# Fitting a nanobody to an ankyrin repeat surface

How do you grip a surface where greasy side chains lie among histidines and charges? Covering the nonpolar groups releases water, but burying a polar group without a partner costs energy. That is the problem posed by our target, a bacterial ankyrin repeat domain-containing protein.

Here is the target: MQNRELPPPIDPAVVREYVLNAHGDLARVEQLIAQEPRLVNAVWDWGGGDWESGLGAAAHTGRKEIARFLLAHGARIDLFAAAMLDQLEIVRATLEAFPSALHVPGPHGIPLLAHAKIGGADSVVAHLEALLSREEQ

And here is the starting nanobody: QVQLVESGGGLVQAGGSLRLSCAASGSLFGIYDVGWYRQAPGKQRELVAAIKINLDTKYADSVKGRFTISRDNAKNTVYLQMNSLKPGDTAVYYCNLKGFIYGTDEDYWGQGTQVTVSS

Computed backbone of the complex, before any changes:
């Protein structure tokens, strides 16, 4: 029996509420993070292994203000949020190191290019479309 | 509970254009696939255009090349740009939201907006 000093796991209902509201409700996300800061990197399984973090929710919906709030509170950046936020150098470096990541979908099966598009991330959209066009040749 | 308000309908001459809007209440619009449907008198409601959360679009064959669906998650709004309108496009147009993320099939409908295309 190890680690008896750790608090109990965060209530799954609270995790689900946090990830849900990260799709669009900044005020509720701020309240939940203020009450439980350890939510910031929480991940919810919607079923069938459809895992989503709060940052992932903000990324595929294009909610830049939520994404930036979560990053400021310790959310771990990922490729999908970087694409939505037009962080071209992160996207470029990741795909240079791991080219297959171009085709790995985010939450709900949403492709990387869709994240860039919903964020209006023109630099990343242009880069991803060039890569996809090369593969078609 | 999501409420939908369509706008932008009206009377237009054949060959003209209209832009429909559908505004959703609440903050969670981004979790829904969105569709525009239409129903002419005596006919069944039919899909006109849809846009998914992954931004994939689908169009009825009768409107391809003339209609464009788009979404703006920041404004909780979906649009239908209708160009080159024909009398056969005359119908009540309905906005529809479908949600799959909650593990339930949520299905919300607006009250509809009339589009009338005169020859």

Numbering runs sequentially along each chain, without an antibody scheme. Every structure and binding effect here comes from computation, not experiment. Mutations are always in the binder, and each mutant is built on, and compared with, the best design so far, the incumbent.

## 1. I31L

We begin in CDR1, where I31 rests against target H23. With I31L, predicted affinity stays about where it was. Leucine keeps that contact, so either branching pattern seems to serve. We keep isoleucine.

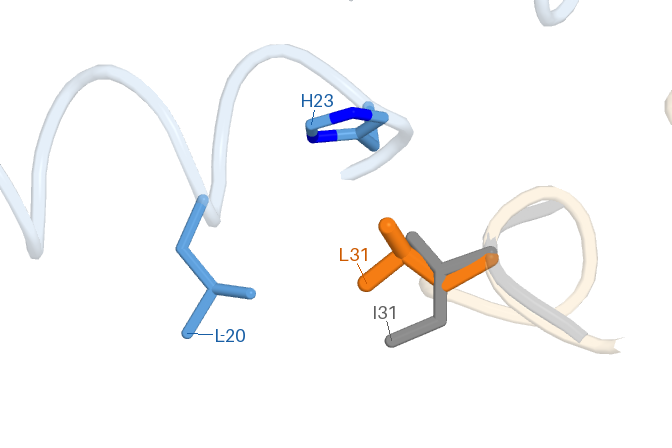
I31L beside target L20 and H23, with the old side chain gray, the new one orange and target residues blue. These views use one predicted model apiece and draw its polar contacts as dashes; only those that persist from model to model count as bonds in the text.

## 2. S27A

S27 lies against target D25, and its backbone hydrogen-bonds to target R63. The S27A mutant's affinity is estimated to be close to the incumbent's. Alanine has no lasting contact, and binder L28 loses target H23, suggesting these contacts contribute little. Serine stays.

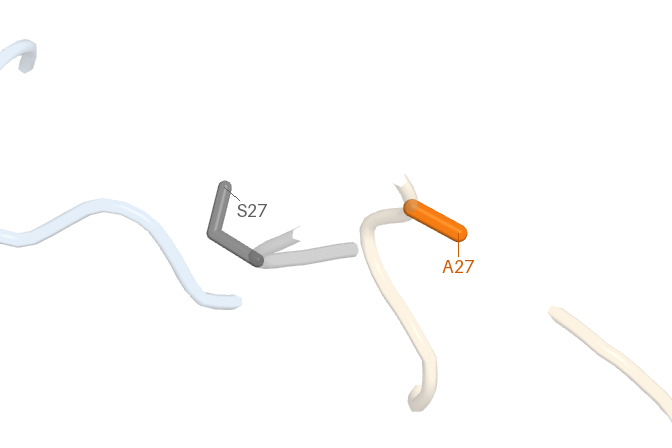
S27A, with the old binder laid onto the new pose and no target residue near enough to draw.

## 3. I101L

In CDR3, I101 sits against target W46 and H108. Under I101L, modelled binding is essentially unaffected. Leucine reaches both rings, plausibly because it offers the same nonpolar bulk, though binder S27 loses its bond to R63. The incumbent stands.

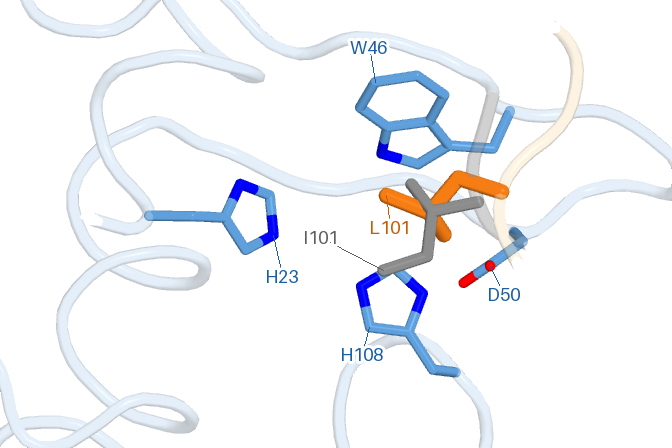
I101L among target H23, W46, D50 and H108.

## 4. L55D

In CDR2, L55 nestles against target K117 and I118. We try L55D, and binding drops sharply, per model. No reliable pose emerges. A lysine neighbour might seem to invite an acid, but leucine probably uses its hydrocarbon stem, and a carboxylate beside I118 would be costly to strip of water.

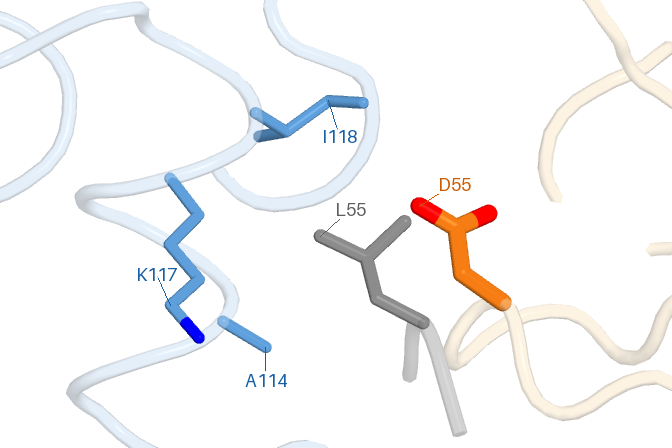
L55D near target A114, K117 and I118.

## 5. I101L+Y102P

I101L returns, alongside a mutation of Y102, which only grazes target R16 and W46. The predicted interaction between the target and the I101L+Y102P mutant benefits, and both mutations go forward.

L101 and P102 now both lie against W46, while position 101's contact with H108 and the S27 bond to R63 are absent. Since I101L alone was neutral, proline probably makes the difference, alone or with leucine. Its ring suits an aromatic face and may stiffen the loop.

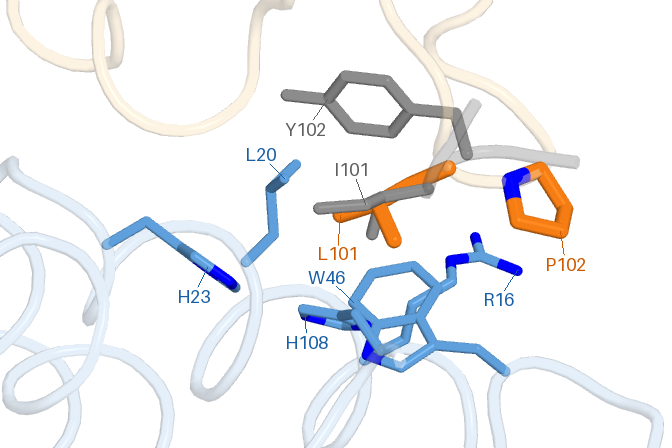
I101L+Y102P with target R16, L20, H23, W46 and H108.

## 6. F29V

Back in CDR1, F29 has no persistent contact with the target. With F29V, computed affinity rises, and we have a new incumbent. Valine makes no lasting contact either, so the contacts don't explain the gain; perhaps the loop settles differently.

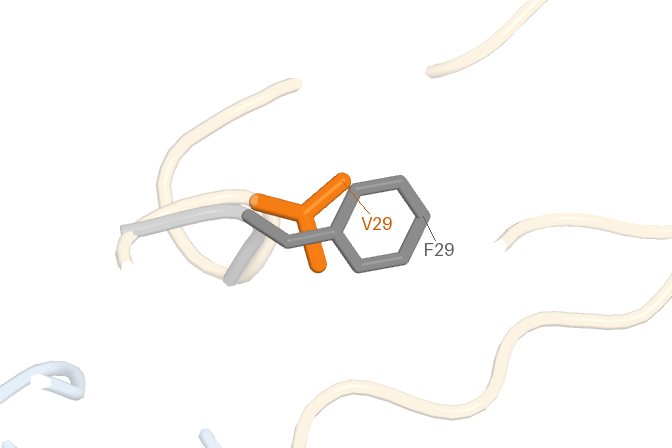
F29V, with no target residue close enough to draw.

## 7. L55Q

In this incumbent, L55 covers target A114 as well as K117 and I118. The L55Q mutant's affinity is estimated to be far below the incumbent's, and it has no trustworthy pose. Glutamine is uncharged, so the trouble with aspartate probably went beyond charge: this patch appears to dislike polar groups.

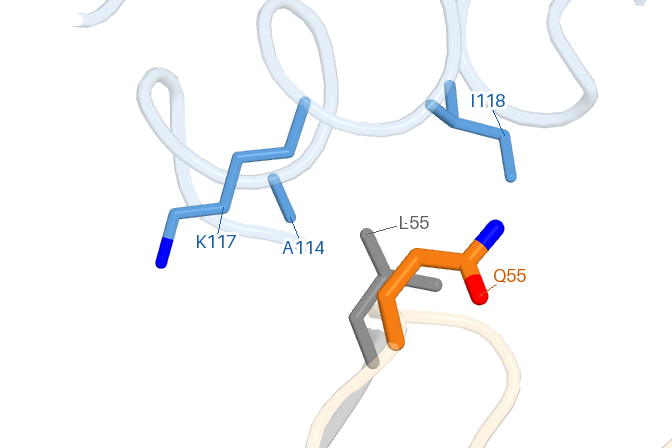
L55Q laid onto the earlier design's pose, beside target A114, K117 and I118.

## 8. L101V

L101 now touches both target W46 and H108. Under L101V, predicted binding is worse. Valine keeps W46 but loses H108. Isoleucine shares valine's branching and was tolerated, so the likely issue is shorter reach. Leucine stays.

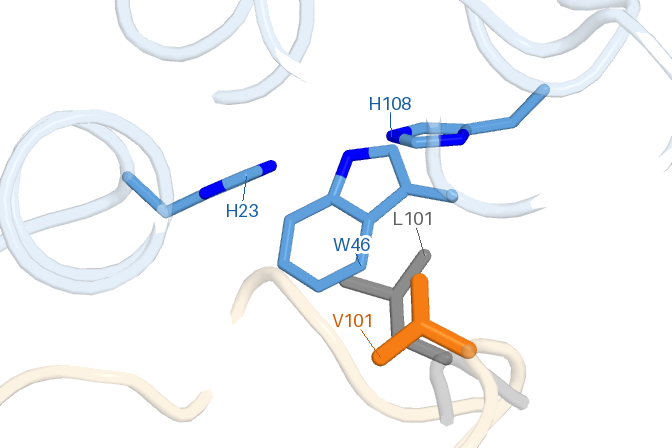
L101V with target H23, W46 and H108.

## 9. G30R

G30 of CDR1 just brushes target H60 and T61. We try G30R, and binding falls steeply, per model. The mutant finds no convincing pose. Arginine may lack room, or the loop may need a backbone shape that glycine adopts most easily.

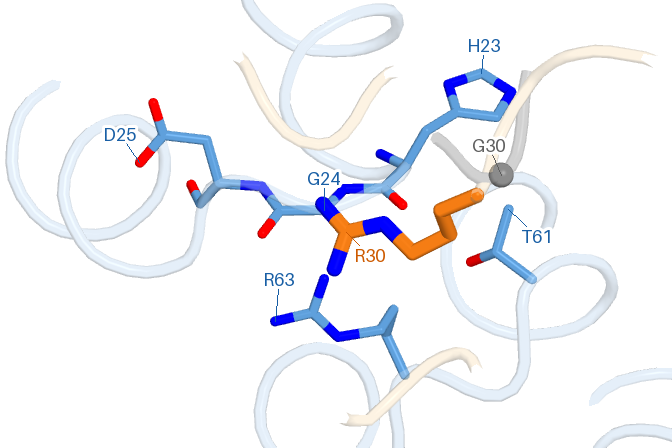
G30R laid onto the earlier design's pose, near target H23, G24, D25, T61 and R63.

## 10. G30Y

The same glycine, at the edge of target H60 and T61, now becomes aromatic. The modelled interaction with the G30Y mutant suffers badly. Again no dependable pose appears. With chemistries this different faring alike, crowding or backbone strain is likelier than charge. Glycine stays.

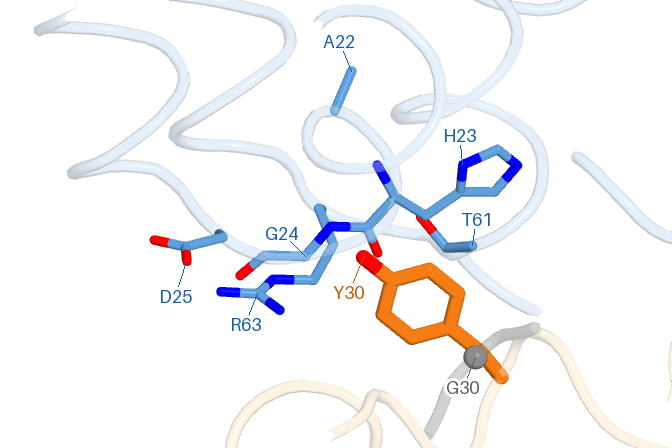
G30Y laid onto the earlier design's pose, near target H23, G24, D25, T61 and R63.

## 11. F100T

In CDR3, F100 leans on target H108. With F100T, expected affinity rises, and this mutant becomes the incumbent. Threonine has no sustained target contact, so no new interaction accounts for the gain. Removing the ring may let neighbouring residues seat better.

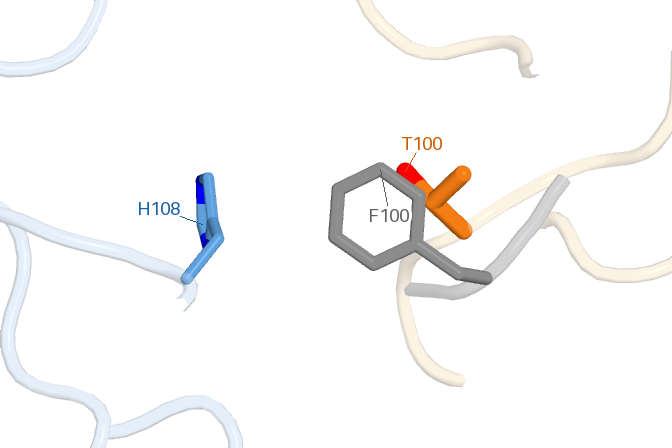
F100T and target H108.

## 12. L28Y

L28 of CDR1 lies across target L20, N21, H23 and G24. The L28Y mutant's affinity is estimated to be lower than the incumbent's, so leucine remains.

Tyrosine keeps those neighbours, reaches D25 and hydrogen-bonds to N21, while binder N73 comes against target T61. But binder S27 loses D25, N54 loses I110, and L55 loses K117. The larger ring seems to shift the whole binder, buying local contacts at CDR2's expense.

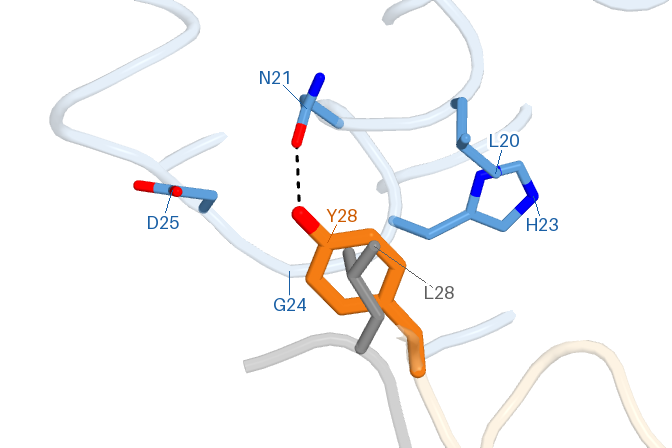
L28Y against target L20, N21, H23, G24 and D25.

## 13. G30S+L55M

G30 skims target H60 and T61, while L55 covers target A114, K117 and I118. Under G30S+L55M, computed binding is much worse.

S30 settles against T61, but M55 only grazes H60 and I118. Binder S27 also loses D25, and L28 loses L20 and N21. Serine may displace CDR1, or flexible methionine may fit less snugly than leucine; we cannot separate the two.

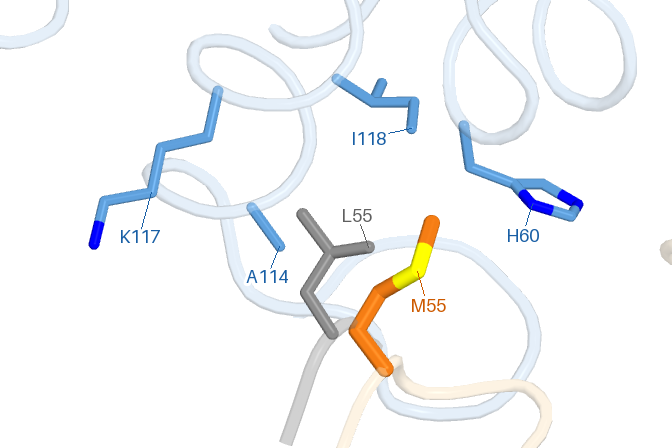
The L55M mutation of this pair, with target H60, A114, K117 and I118.

## 14. L28V+G30T

Both mutations fall in CDR1, where L28 spans target L20, N21, H23 and G24, and G30 lightly touches target H60 and T61. We try L28V+G30T, and binding drops a long way, per model. There is no credible pose. Valine shortens a well-connected side chain and threonine constrains a flexible backbone; either could be responsible.

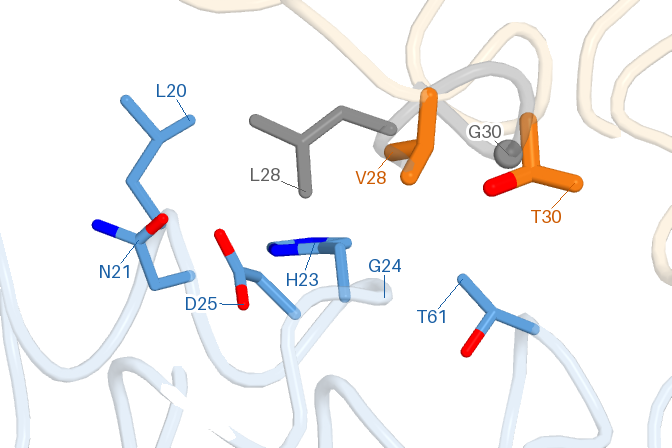
L28V+G30T near target L20, N21, H23, G24, D25 and T61.

## 15. L101P

We return to L101, which bridges target W46 and H108. The predicted interaction with the L101P mutant suffers heavily, and no pose can be trusted. Like valine, proline lacks leucine's reach, and directly before P102 it may also lock the loop into an unsuitable shape.

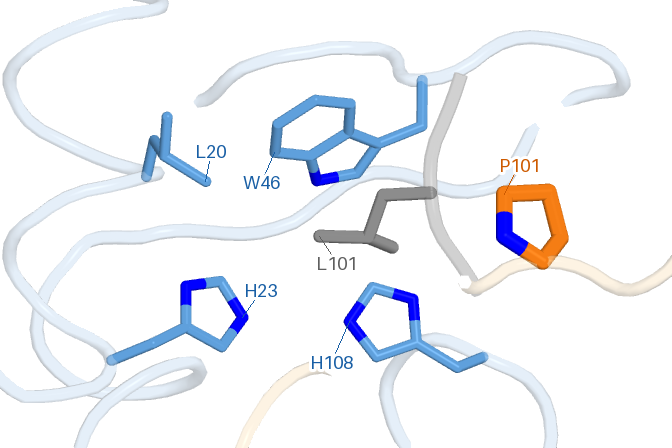
L101P laid onto the earlier design's pose, with target L20, H23, W46 and H108.

## 16. S27N+L55R

S27 rests on target D25, and L55 on target A114, K117 and I118. With S27N+L55R, modelled affinity falls substantially.

N27 touches G24 and D25, and its backbone bonds to R63. R55 contacts I110 and A114 and bonds to H60's backbone, leaving K117 and I118. Binder G103 gains a backbone bond to target R16, but L28 loses N21, and both I53 and N54 lose I110. The new hydrogen bonds apparently cannot repay the lost packing. Arginine is suspect, given the other mutants at 55, but is not tested alone.

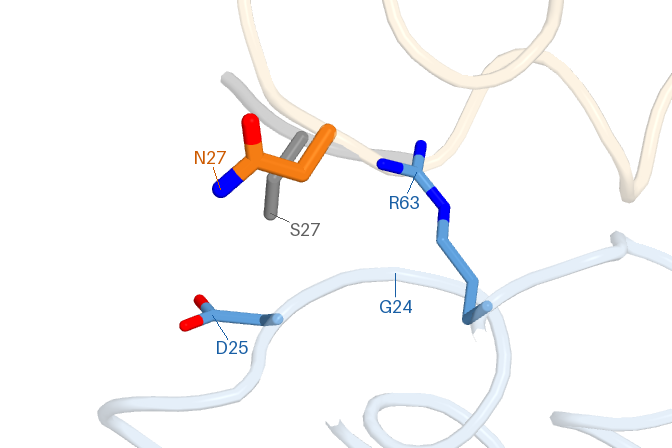
The S27N mutation of this pair, beside target G24, D25 and R63.

## 17. G30S+I31F

G30 sits at the fringe of target H60 and T61, and I31 lies against target H23. The G30S+I31F mutant's affinity is estimated to be far lower than the incumbent's, with no reliable pose. Phenylalanine may be too bulky, but every mutant lacking G30 has fared badly, so serine could equally be the cause.

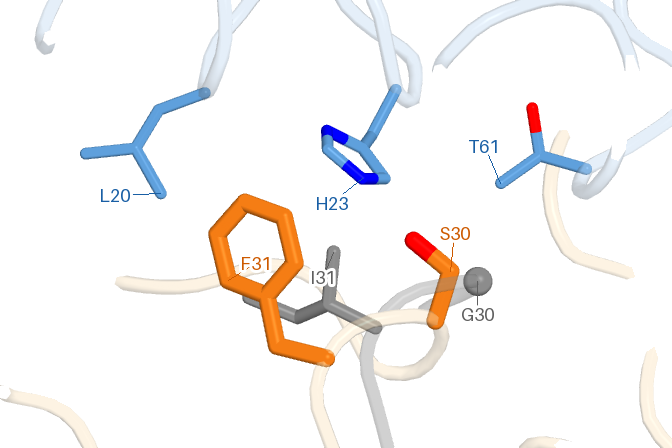
G30S+I31F with target L20, H23 and T61.

## What this target wants

The best design is the incumbent from mutant 11, carrying F29V+F100T+I101L+Y102P. It is predicted to bind far better than the start, with a confidently modelled interface.

Its sequence is: QVQLVESGGGLVQAGGSLRLSCAASGSLVGIYDVGWYRQAPGKQRELVAAIKINLDTKYADSVKGRFTISRDNAKNTVYLQMNSLKPGDTAVYYCNLKGTLPGTDEDYWGQGTQVTVSS

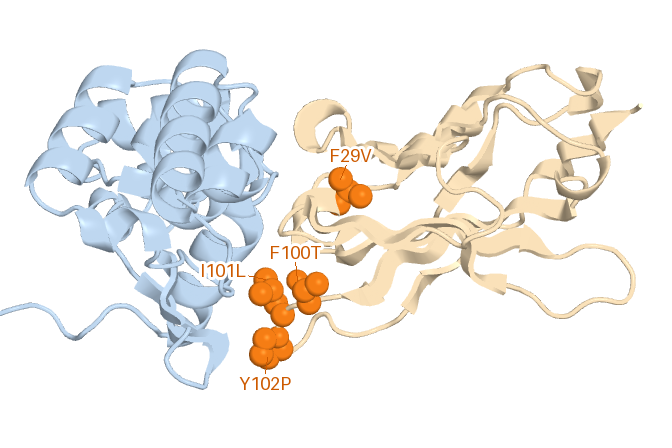
The final complex, target pale blue and binder pale orange, with side chains that differ from the start as orange spheres.

The predictions favor medium-sized aliphatic side chains at the main contacts: binder L28 on target L20, N21, H23 and G24; L55 on target A114, K117 and I118; and leucine or isoleucine at 101 on target W46 and H108. They also favor P102, which lies on W46 and, in the final model, accepts a backbone hydrogen bond from target R16.

Binder I53 on target H108 and I110, N54 on I110, and framework N73, bonded to target T61's backbone, complete the core, though none is varied here. Position 31 accepts isoleucine or leucine, and 27 serine or alanine. At 29 and 100, valine and threonine are preferred to phenylalanine despite making no lasting contact.

The models argue against polar or charged groups at 55, valine or proline at 101, tyrosine at 28, and replacing G30. Above all, they favor keeping all three loops seated together over adding a hydrogen bond that costs packing elsewhere.